# Editing a nanobody against a PadR family regulator

The target was a PadR family transcriptional regulator from Bifidobacterium, possibly just one domain of it, and the starting binder was a 116-residue nanobody. All structures and binding effects here are model predictions, so experiments might show otherwise.

Target sequence: MSDSALHEPKWPALWVRAAMRTAILACLEAGPLHGYAIALALEGIGFGRPKGGSLYPILEELKMAGSVVDEWEQSDGGPGRRVYRLTADGRKRLKCERGQWRELADSLASAGMTGNGANQPSNAVIQAASTSSASTAAD

Starting nanobody: QVQLVESGGGLVQPGGRLRLSCAASGFTSDGYLMQWYRQSPGTERELVAAINISSGRTDYGDSVKGRFTISRDNAKTTVYLEMNSLKPEDTATYYCSALYGFEWYWGRGTQVTVSS

Co-folded model of the target and the binder:
């Protein structure tokens, strides 16, 4: 038995690297998370299991950019944990990048097509398009 | 379209148990994260438990660790929260949520009330 397929990125490595910062911001949109919960969320959306040596430097980069903050969260009866939270600027950044990624995906889906060919948006991009329909690359 | 339908909330005495369910539909794969959050009036929303649908790996908020268990069915379309040894402090609206395609999806919430 092997669990490597369950932990492997769904996407090519270069795509994962390009989108990792946006993905981390998206993970934090629902509320603050500690590092393990962020890693679990990234694995859940197909980015694979990030190694601690790659995740925490990116979190530090996002902190230096003002997109996230971290704080020590003390819990009742147990050791506290460091949690990460989006800042107001981080929420603005996420909204902008989500739109840019959608535009990029739409552009790739229509490259080499002229006129109103049928678009075949991925389910993930359709769901990311909030209140309006979208098209994106078919895999 | 992704939809999340919650059930199982209710009134229970301290020390009691409840099982919440969240039926998820509209996902084309098991590449998503499911979570339970809760919120009491006047407080911030709090992560209760999370499960990676693909791997089955889980995490818990510190206040519920050891008392609550998140799980999924074999078809990976329903997520459960088993809540044991309930306390008045667990009283809250419990929300099922999913992260899919960089977007968060939310159920309507179900009320859990623990009262003597």
């Amino acid at each position: 038995m092997s669990d490597s397929a369950l932990h492997e990125p769904k996407w090519p490595a270069l795509w994962v690297r390009a989108a990792m910062r946006t993905a981390i911001l998206a993970c934090l949109e629902a509320g603050p998370l500690h590092g393990y919960a962020i890693a679990l969320a990234l694995e859940g959306i197909g980015f694979g299991r990030p190694k601690g040596g790659s995740l925490y430097p990116i979190l530090e980069e996002l902190k230096m950019a003002g997109s996230v903050v971290d704080e020590w969260e003390q819990s009742d009866g147990g050791p506290g944990r460091r949690v990460y939270r989006l800042t107001a600027d981080g929420r603005k950044r996420l909204k902008c990048e989500r739109g840019q990624w959608r535009e990029l995906a739409d552009s790739l889906a229509s490259a080499g097509m002229t006129g109103n060919g049928a678009n075949q948006p991925s389910n993930a991009v359709i769901q990311a398009a909030s209140t309006s329909s979208a098209s994106t690359a078919a895999d | 379209q992704v939809q999340l339908v919650e059930s199982g909330g209710g009134l229970v005495q301290p020390g009691g148990r409840l099982r919440l369910s969240c039926a998820a539909s509209g996902f084309t794969s098991d590449g998503y994260l499911m979570q339970w959050y809760r919120q009491s009036p006047g407080t911030e929303r709090e992560l209760v438990a999370a499960i990676n649908i693909s791997s089955g790996r889980t995490d818990y908020g510190d206040s519920v660790k050891g008392r609550f268990t998140i799980s999924r069915d074999n078809a990976k379309t329903t997520v459960y929260l088993e809540m044991n040894s309930l306390k008045p402090e667990d009283t809250a609206t419990y929300y099922c949520s999913a992260l899919y395609g960089f977007e968060w999806y939310w159920g309507r919430g179900t009320q859990v009330t623990v009262s003597s």

Numbering runs sequentially along each chain rather than following an antibody scheme. Target residues are labelled as such, and all others belong to the binder.

The nanobody began with its CDR3 loop against the target's helices. Leu99 touched target Cys27 and Ile45, Phe102 lay against target Ala23, Ile45 and Phe47, and Trp104 covered target Cys27, Glu29 and Ala30. CDR1 met target Leu40, Ala41 and Gly44. Salt bridges joined Arg57 in CDR2 to target Glu43, framework Asp62 to target Arg81, and Glu103 to target Arg98.

Each candidate was made from, and compared with, the best design so far, called the working design.

## Leu99→Phe

Leu99→Phe was evaluated for its effect on binding, and the predicted call was favorable. The ring kept leucine's contacts with target Cys27 and Ile45 and also reached target Ala26 and Ala41, probably filling this nonpolar hollow more completely. Nearby, Trp104 gained a hydrogen bond to the backbone of target Cys27. The edit entered the working design.

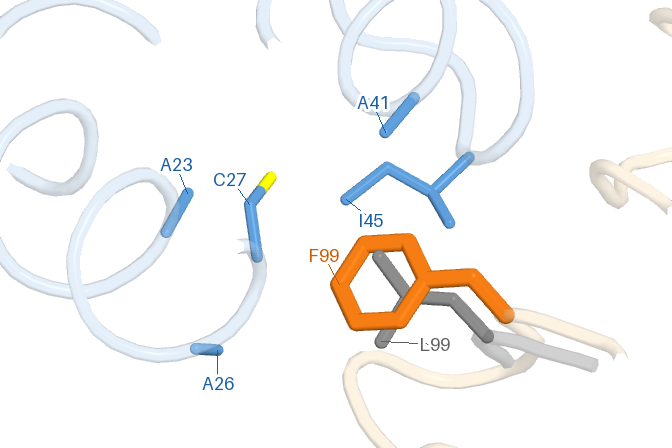
Leu99→Phe, old side chain gray and new orange, with target Ala23, Ala26, Cys27, Ala41 and Ile45 in blue. Dashes in these pictures mark polar contacts in a single prediction; the discussion ignores those that don't recur across predictions.

## Tyr32→Asn and Asp59→Glu

Our calculations indicated that Tyr32→Asn with Asp59→Glu disfavored complex formation. Residue 32 in CDR1 kept its backbone hydrogen bond to target Gly44. In CDR2, Glu59 preserved aspartate's interactions with target His34, Tyr36 and Arg81, adding some packing against that histidine. These contacts did not explain the decline, and neither edit was kept.

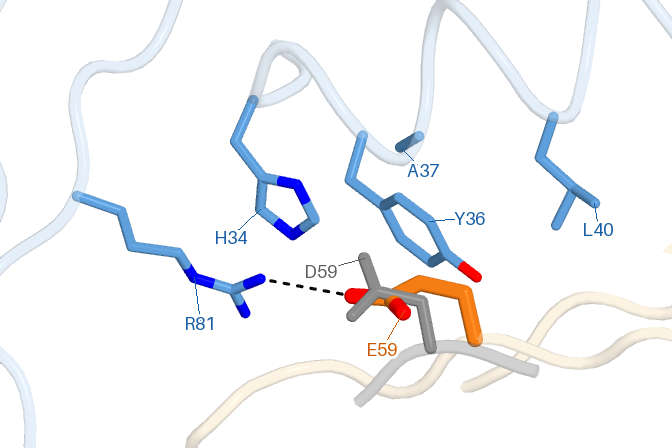
Asp59→Glu beside target His34, Tyr36 and Arg81.

## Ser55→Lys and Arg57→Trp

Two edits were made to CDR2, Ser55→Lys and Arg57→Trp, and the predicted outcome was a decline in binding. Where serine had grazed target Glu43, Lys55 formed a salt bridge, and it also hydrogen-bonded to the backbone of target Ala5 and Leu6. Trp57 lay against target Leu40, Glu43 and Arg49 but lacked arginine's salt bridge to that glutamate. The relocated charge may have been a poor substitute. Both edits were dropped.

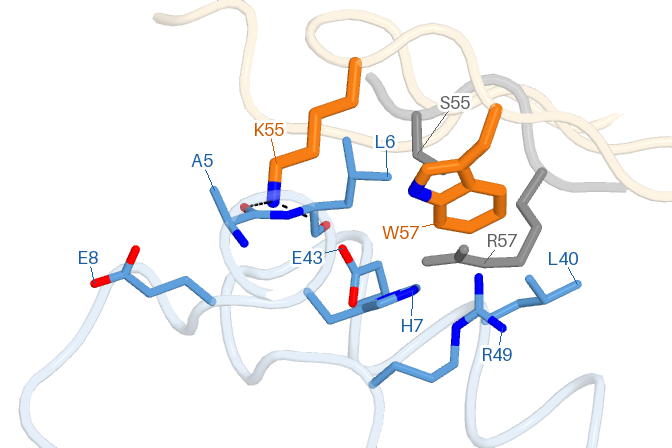
Ser55→Lys and Arg57→Trp near target Ala5, Leu6, Leu40, Glu43 and Arg49.

## Phe99→Tyr

On this prediction, Phe99→Tyr would make binding much weaker. The candidate could not be placed reliably on the target, so its contacts were unknown. Tyrosine adds only a hydroxyl, which plausibly lacked room or a hydrogen-bonding partner among target Ala26, Cys27, Ala41 and Ile45. Phe99 stayed.

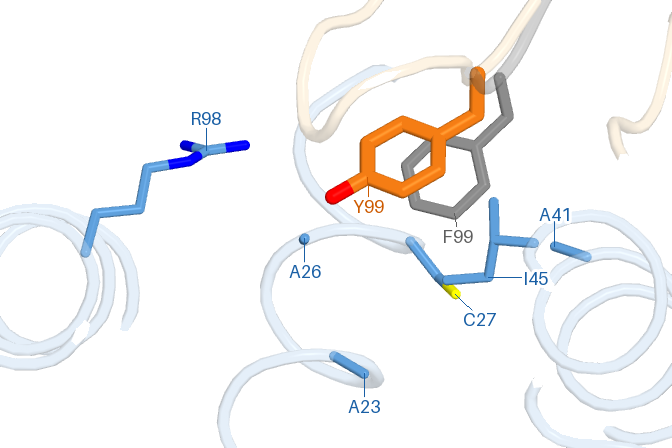
Phe99→Tyr laid onto the earlier design's pose, among target Ala26, Cys27, Ala41 and Ile45.

## Gly31→Ile and Gly101→Asp

The computed outcome of Gly31→Ile with Gly101→Asp was a loss of binding. Ile31 in CDR1 turned a glancing contact with target Ile45 into real packing, while Asp101 in CDR3 stayed as marginal as glycine. Framework Arg45 lost its hydrogen bond to the backbone of target Ala30. Replacing glycines can strain loops, but either edit could have been responsible, and both were discarded.

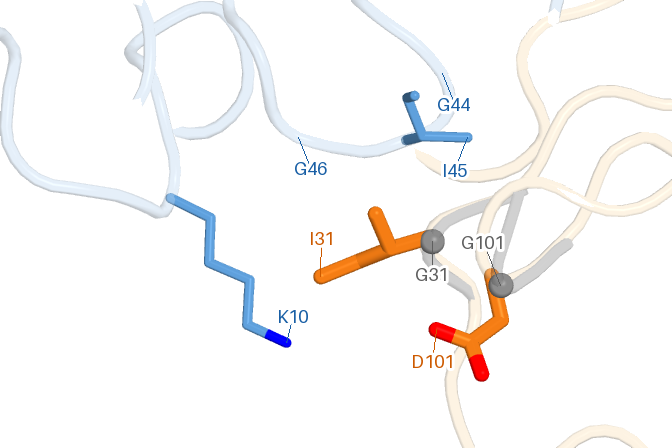
Gly31→Ile and Gly101→Asp near target Gly44, Ile45 and Gly46, with the old binder laid onto the new pose.

## Tyr32→Arg and Leu33→Val

Tyr32→Arg and Leu33→Val were evaluated together, and the predicted call was favorable. Arg32 retained the backbone bond to target Gly44, and the smaller Val33 still touched target Leu40 and Ala41. Trp104 lost contact with target Glu29. Nothing in these contacts accounted for the gain, and the pair was carried forward.

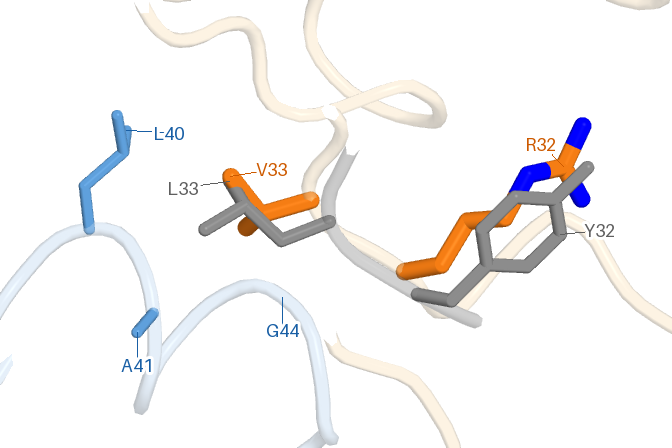
Tyr32→Arg and Leu33→Val beside target Leu40, Ala41 and Gly44.

## Arg32→Tyr and Phe99→Leu

Our calculations indicated that the reversions Arg32→Tyr and Phe99→Leu disfavored complex formation. The backbone bond at 32 survived, but Leu99 no longer reached target Ala26 or Ala41, and Val33 left target Leu40. New framework contacts with target Ala30, Pro32 and Leu33 apparently did not compensate. The result was consistent with a preference for phenylalanine at 99, and the working design stood.

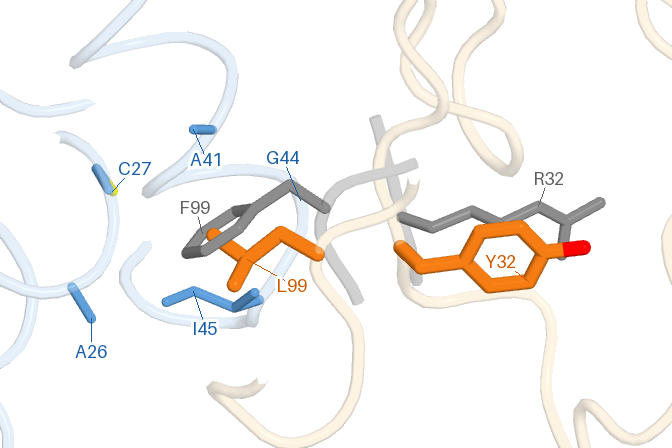
Arg32→Tyr and Phe99→Leu with target Ala26, Cys27, Ala41, Gly44 and Ile45.

## Tyr105→Asp

One edit was made at the end of CDR3, Tyr105→Asp, and predicted binding declined. Neither side chain touched the target consistently, so any cause was probably indirect, perhaps lost support for the loop or the added negative charge. Tyr105 was retained.

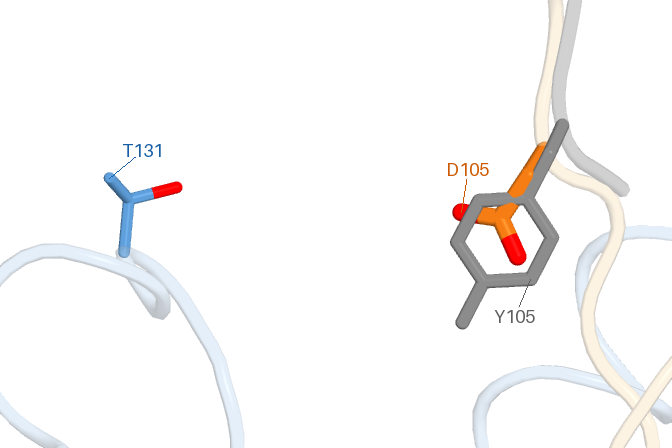
Tyr105→Asp with target Thr131.

## Arg32→Lys and Gly101→Asp

On this prediction, Arg32→Lys with Gly101→Asp would make binding much weaker. Lys32 kept both the positive charge and the backbone bond to target Gly44, and Asp101 only brushed target Ile45, so the contacts offered no explanation. Asp101 had now appeared in two losing pairs, which made it suspect without isolating it. Neither edit was adopted.

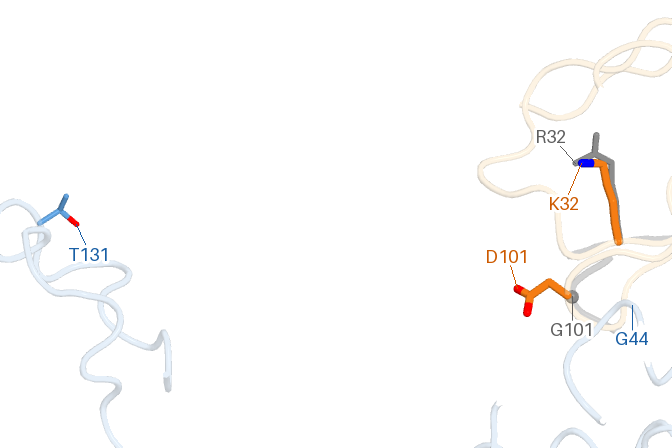
Arg32→Lys and Gly101→Asp with target Gly44 and Thr131.

## Ala50→Tyr and Phe99→Tyr

The computed outcome of Ala50→Tyr with Phe99→Tyr was a large loss of binding. Ala50 in CDR2 had only skimmed target Leu40, and no dependable placement emerged to show what a ring did there. Because Tyr99 alone had caused a similar collapse, little could be learned about position 50. The pair was set aside.

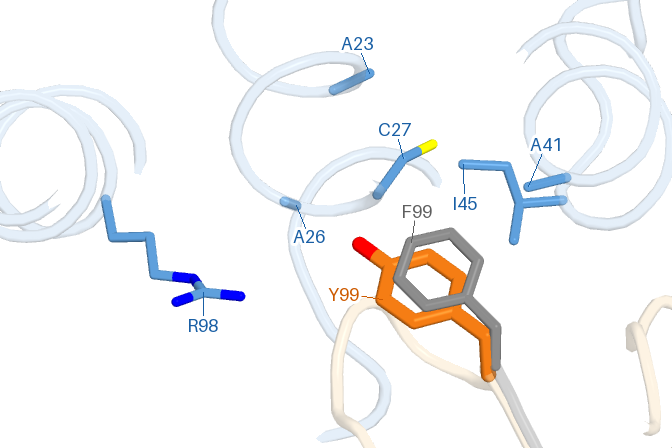
Phe99→Tyr laid onto the earlier design's pose, near target Ala26, Cys27, Ala41 and Ile45.

## Thr58→Gln and Tyr100→Trp

Thr58→Gln and Tyr100→Trp were evaluated together, and the predicted call was roughly neutral. Residue 58 in CDR2 remained at the fringe of target Tyr36 and Leu40, and neither ring at 100 in CDR3 made lasting contact. Both positions seemed peripheral, and the working design was unchanged.

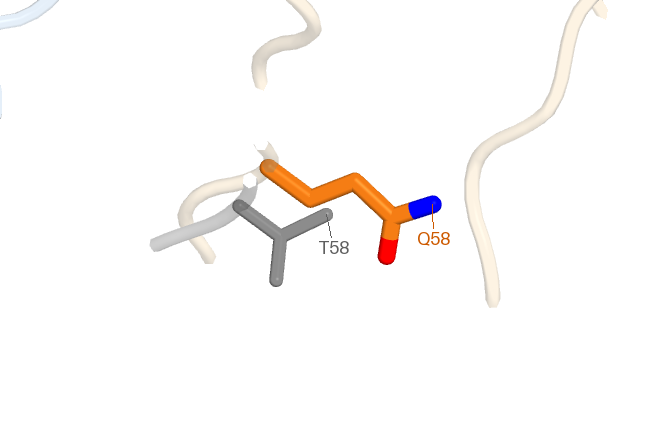
Thr58→Gln, with no target residue close enough to be drawn.

## Asp59→Ser and Phe102→Val

Our calculations indicated that Asp59→Ser with Phe102→Val strongly disfavored complex formation. Ser59 still touched target Tyr36 but lost the hydrogen bond to target His34. Val102 kept its backbone bond to target Arg98 and contact with target Ile45, but exchanged target Ala23 and Phe47 for Ala26. Both shorter side chains gave up interactions, so either could have mattered. Neither was kept.

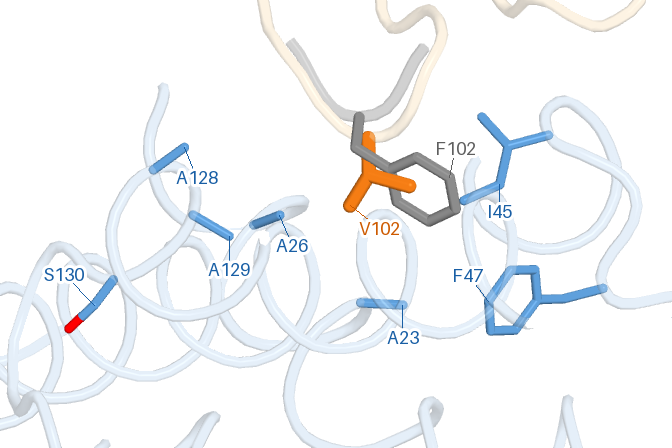
Phe102→Val among target Ala23, Ala26, Ile45 and Phe47.

## Gly101→Gln and Trp104→Tyr

Two edits were made to CDR3, Gly101→Gln and Trp104→Tyr, and the predicted outcome was improved binding. Gln101 hardly engaged target Ile45. Tyr104 covered target Cys27 and Ala30 as tryptophan had, but hydrogen-bonded to the backbone of target Cys27 instead of Ala26. Framework Glu44 gained contact with target Pro32, while Val33 lost target Leu40. The smaller ring may have seated better, though the credit belonged to the pair. Both joined the working design.

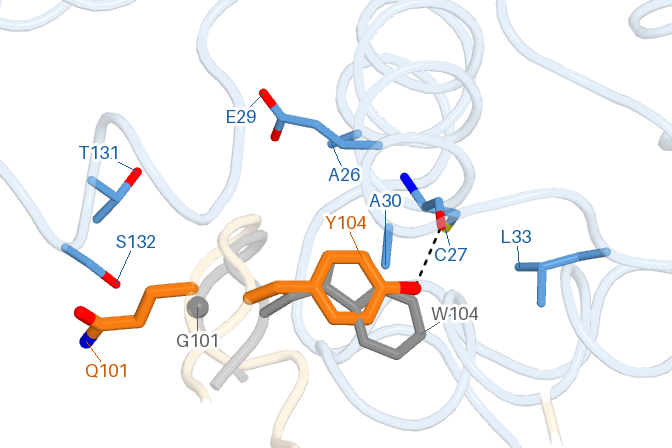
Gly101→Gln and Trp104→Tyr with target Ala26, Cys27, Glu29 and Ala30.

## Gly31→Ile and Phe99→Leu

On this prediction, Gly31→Ile with Phe99→Leu would make binding weaker. Ile31 rested against target Ile45, and Val33 picked up target Leu40 and Gly44, but Leu99 again fell short of target Ala26 and Ala41. Extra CDR1 contact seemingly could not make up for an underfilled hollow, although Ile31 may have had its own cost. Both edits were dropped.

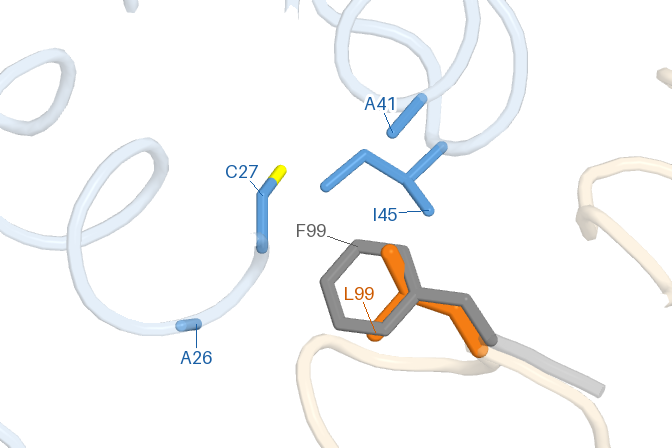
Phe99→Leu among target Ala26, Cys27, Ala41 and Ile45.

## Gly31→Thr

The computed outcome of Gly31→Thr was no real change in binding. Threonine settled against target Ile45, which glycine had only grazed, and Val33 gained contact with target Gly44. Position 31 thus appeared to accept a small branched side chain without benefiting from the added contact. Gly31 stayed.

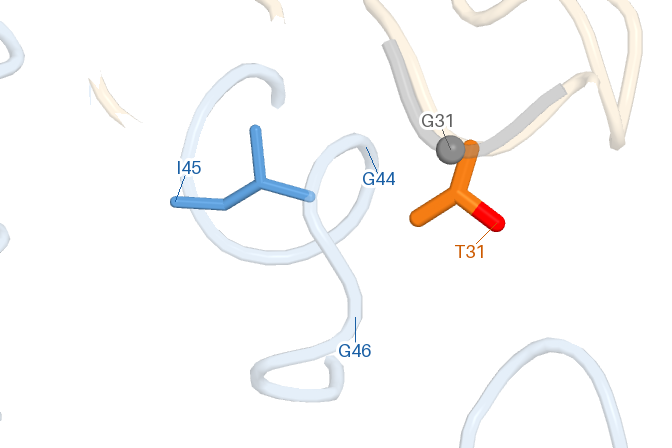
Gly31→Thr beside target Gly44, Ile45 and Gly46.

## Glu103→Gln and Tyr104→Arg

Glu103→Gln and Tyr104→Arg were evaluated together, and the predicted call was strongly unfavorable. Glu103 was by now only loosely in touch with target Arg98, as was its replacement. Arg104 kept the backbone bond to target Cys27 and contact with target Ala30, but no longer lay against the cysteine. Losing the ring may have hurt, as may shifting the charge in a positive direction near target Arg98. The pair was discarded.

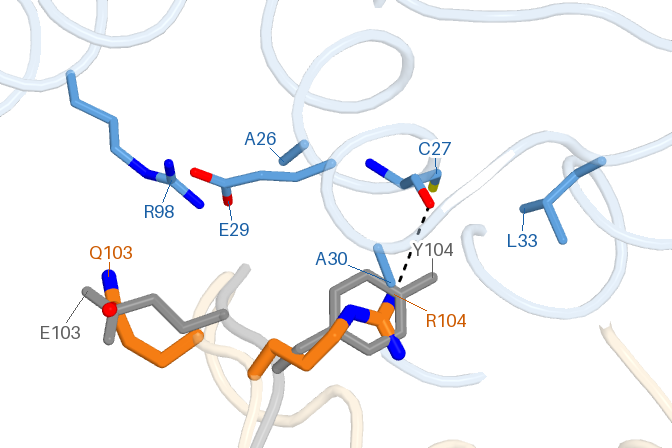
Glu103→Gln and Tyr104→Arg near target Cys27, Ala30 and Arg98.

## Asn52→Gln and Tyr104→Val

Our calculations indicated that Asn52→Gln with Tyr104→Val strongly disfavored complex formation. In CDR2, Gln52 traded asparagine's hydrogen bond to target Glu43 for contact with target Gly44. Val104 touched only target Ala30, losing both interactions with target Cys27. Framework Glu46 also came near the like-charged target Glu73. Any of these could have contributed, and neither edit was kept.

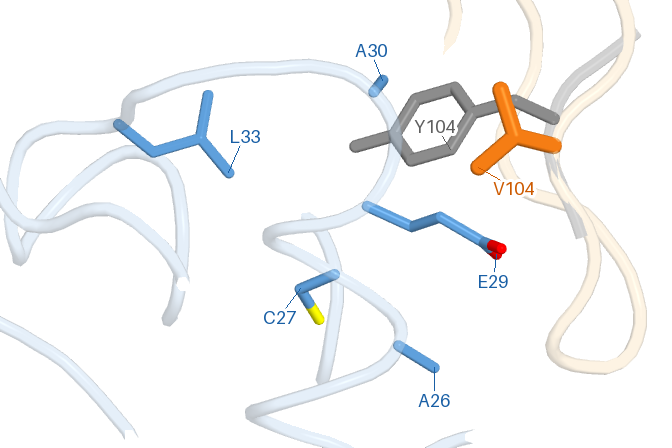
Tyr104→Val near target Ala26, Cys27 and Ala30.

## Arg57→Asn and Phe102→Trp

Two edits were made, Arg57→Asn and Phe102→Trp, and the predicted outcome was a decline in binding. Asn57 lost the salt bridge to target Glu43 and mostly withdrew from the surface. Trp102 kept target Phe47 and the backbone bond to target Arg98, but shifted from target Ala23 and Ile45 to Ala19 and Thr22. A new salt bridge between Glu103 and target Arg102 apparently did not offset these changes. Both edits were left out.

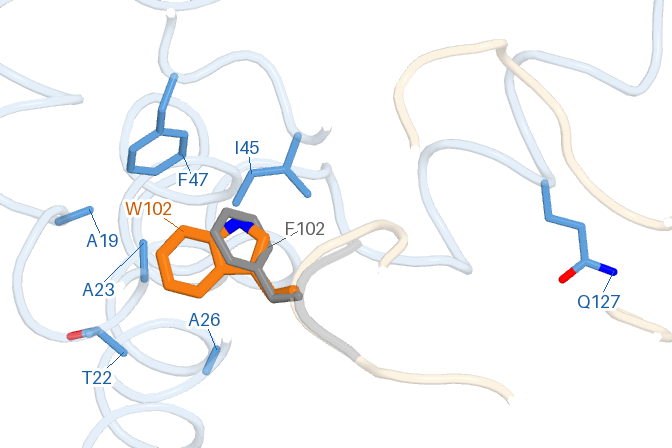
Phe102→Trp among target Ala19, Thr22, Ala23, Ile45 and Phe47.

## The final design

The best design overall carried Tyr32→Arg, Leu33→Val, Leu99→Phe, Gly101→Gln and Trp104→Tyr. It was predicted to bind far better than the starting nanobody, with a confidently modelled interface.

Final nanobody: QVQLVESGGGLVQPGGRLRLSCAASGFTSDGRVMQWYRQSPGTERELVAAINISSGRTDYGDSVKGRFTISRDNAKTTVYLEMNSLKPEDTATYYCSAFYQFEYYWGRGTQVTVSS

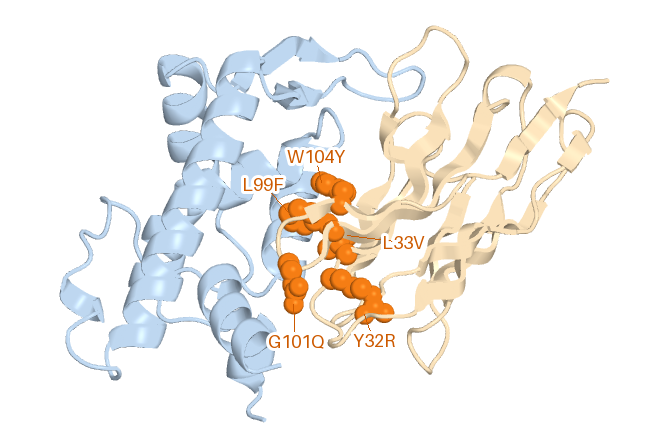
The whole final complex, target pale blue and binder pale orange, with side chains that differ from the start as orange spheres.

## What this target wants from a binder

The predictions favored nonpolar and aromatic CDR3 side chains against the target's helices. The clearest case, supported by single edits, was phenylalanine at 99, among target Ala26, Cys27, Ala41 and Ile45. Leucine reached less of this hollow, and tyrosine was strongly disfavored. Paired edits suggested phenylalanine at 102, against target Ala23, Ile45 and Phe47, and an aromatic ring at 104 that could also hydrogen-bond to the target's backbone.

Around this core, the favored design kept polar partners: Asn52 and Arg57 for target Glu43, Asp59 for target His34, and Asp62 for target Arg81. In CDR1, Arg32 and Val33 were favored together, with the backbone of residue 32 bonding to target Gly44.

The predictions argued against tyrosine at 99 and aspartate at 105. More tentatively, they disfavored aspartate at 101, removing the charge at 57, valine or tryptophan at 102, and nonaromatic residues at 104. Adding contact at the rim, as at 31, brought no predicted gain.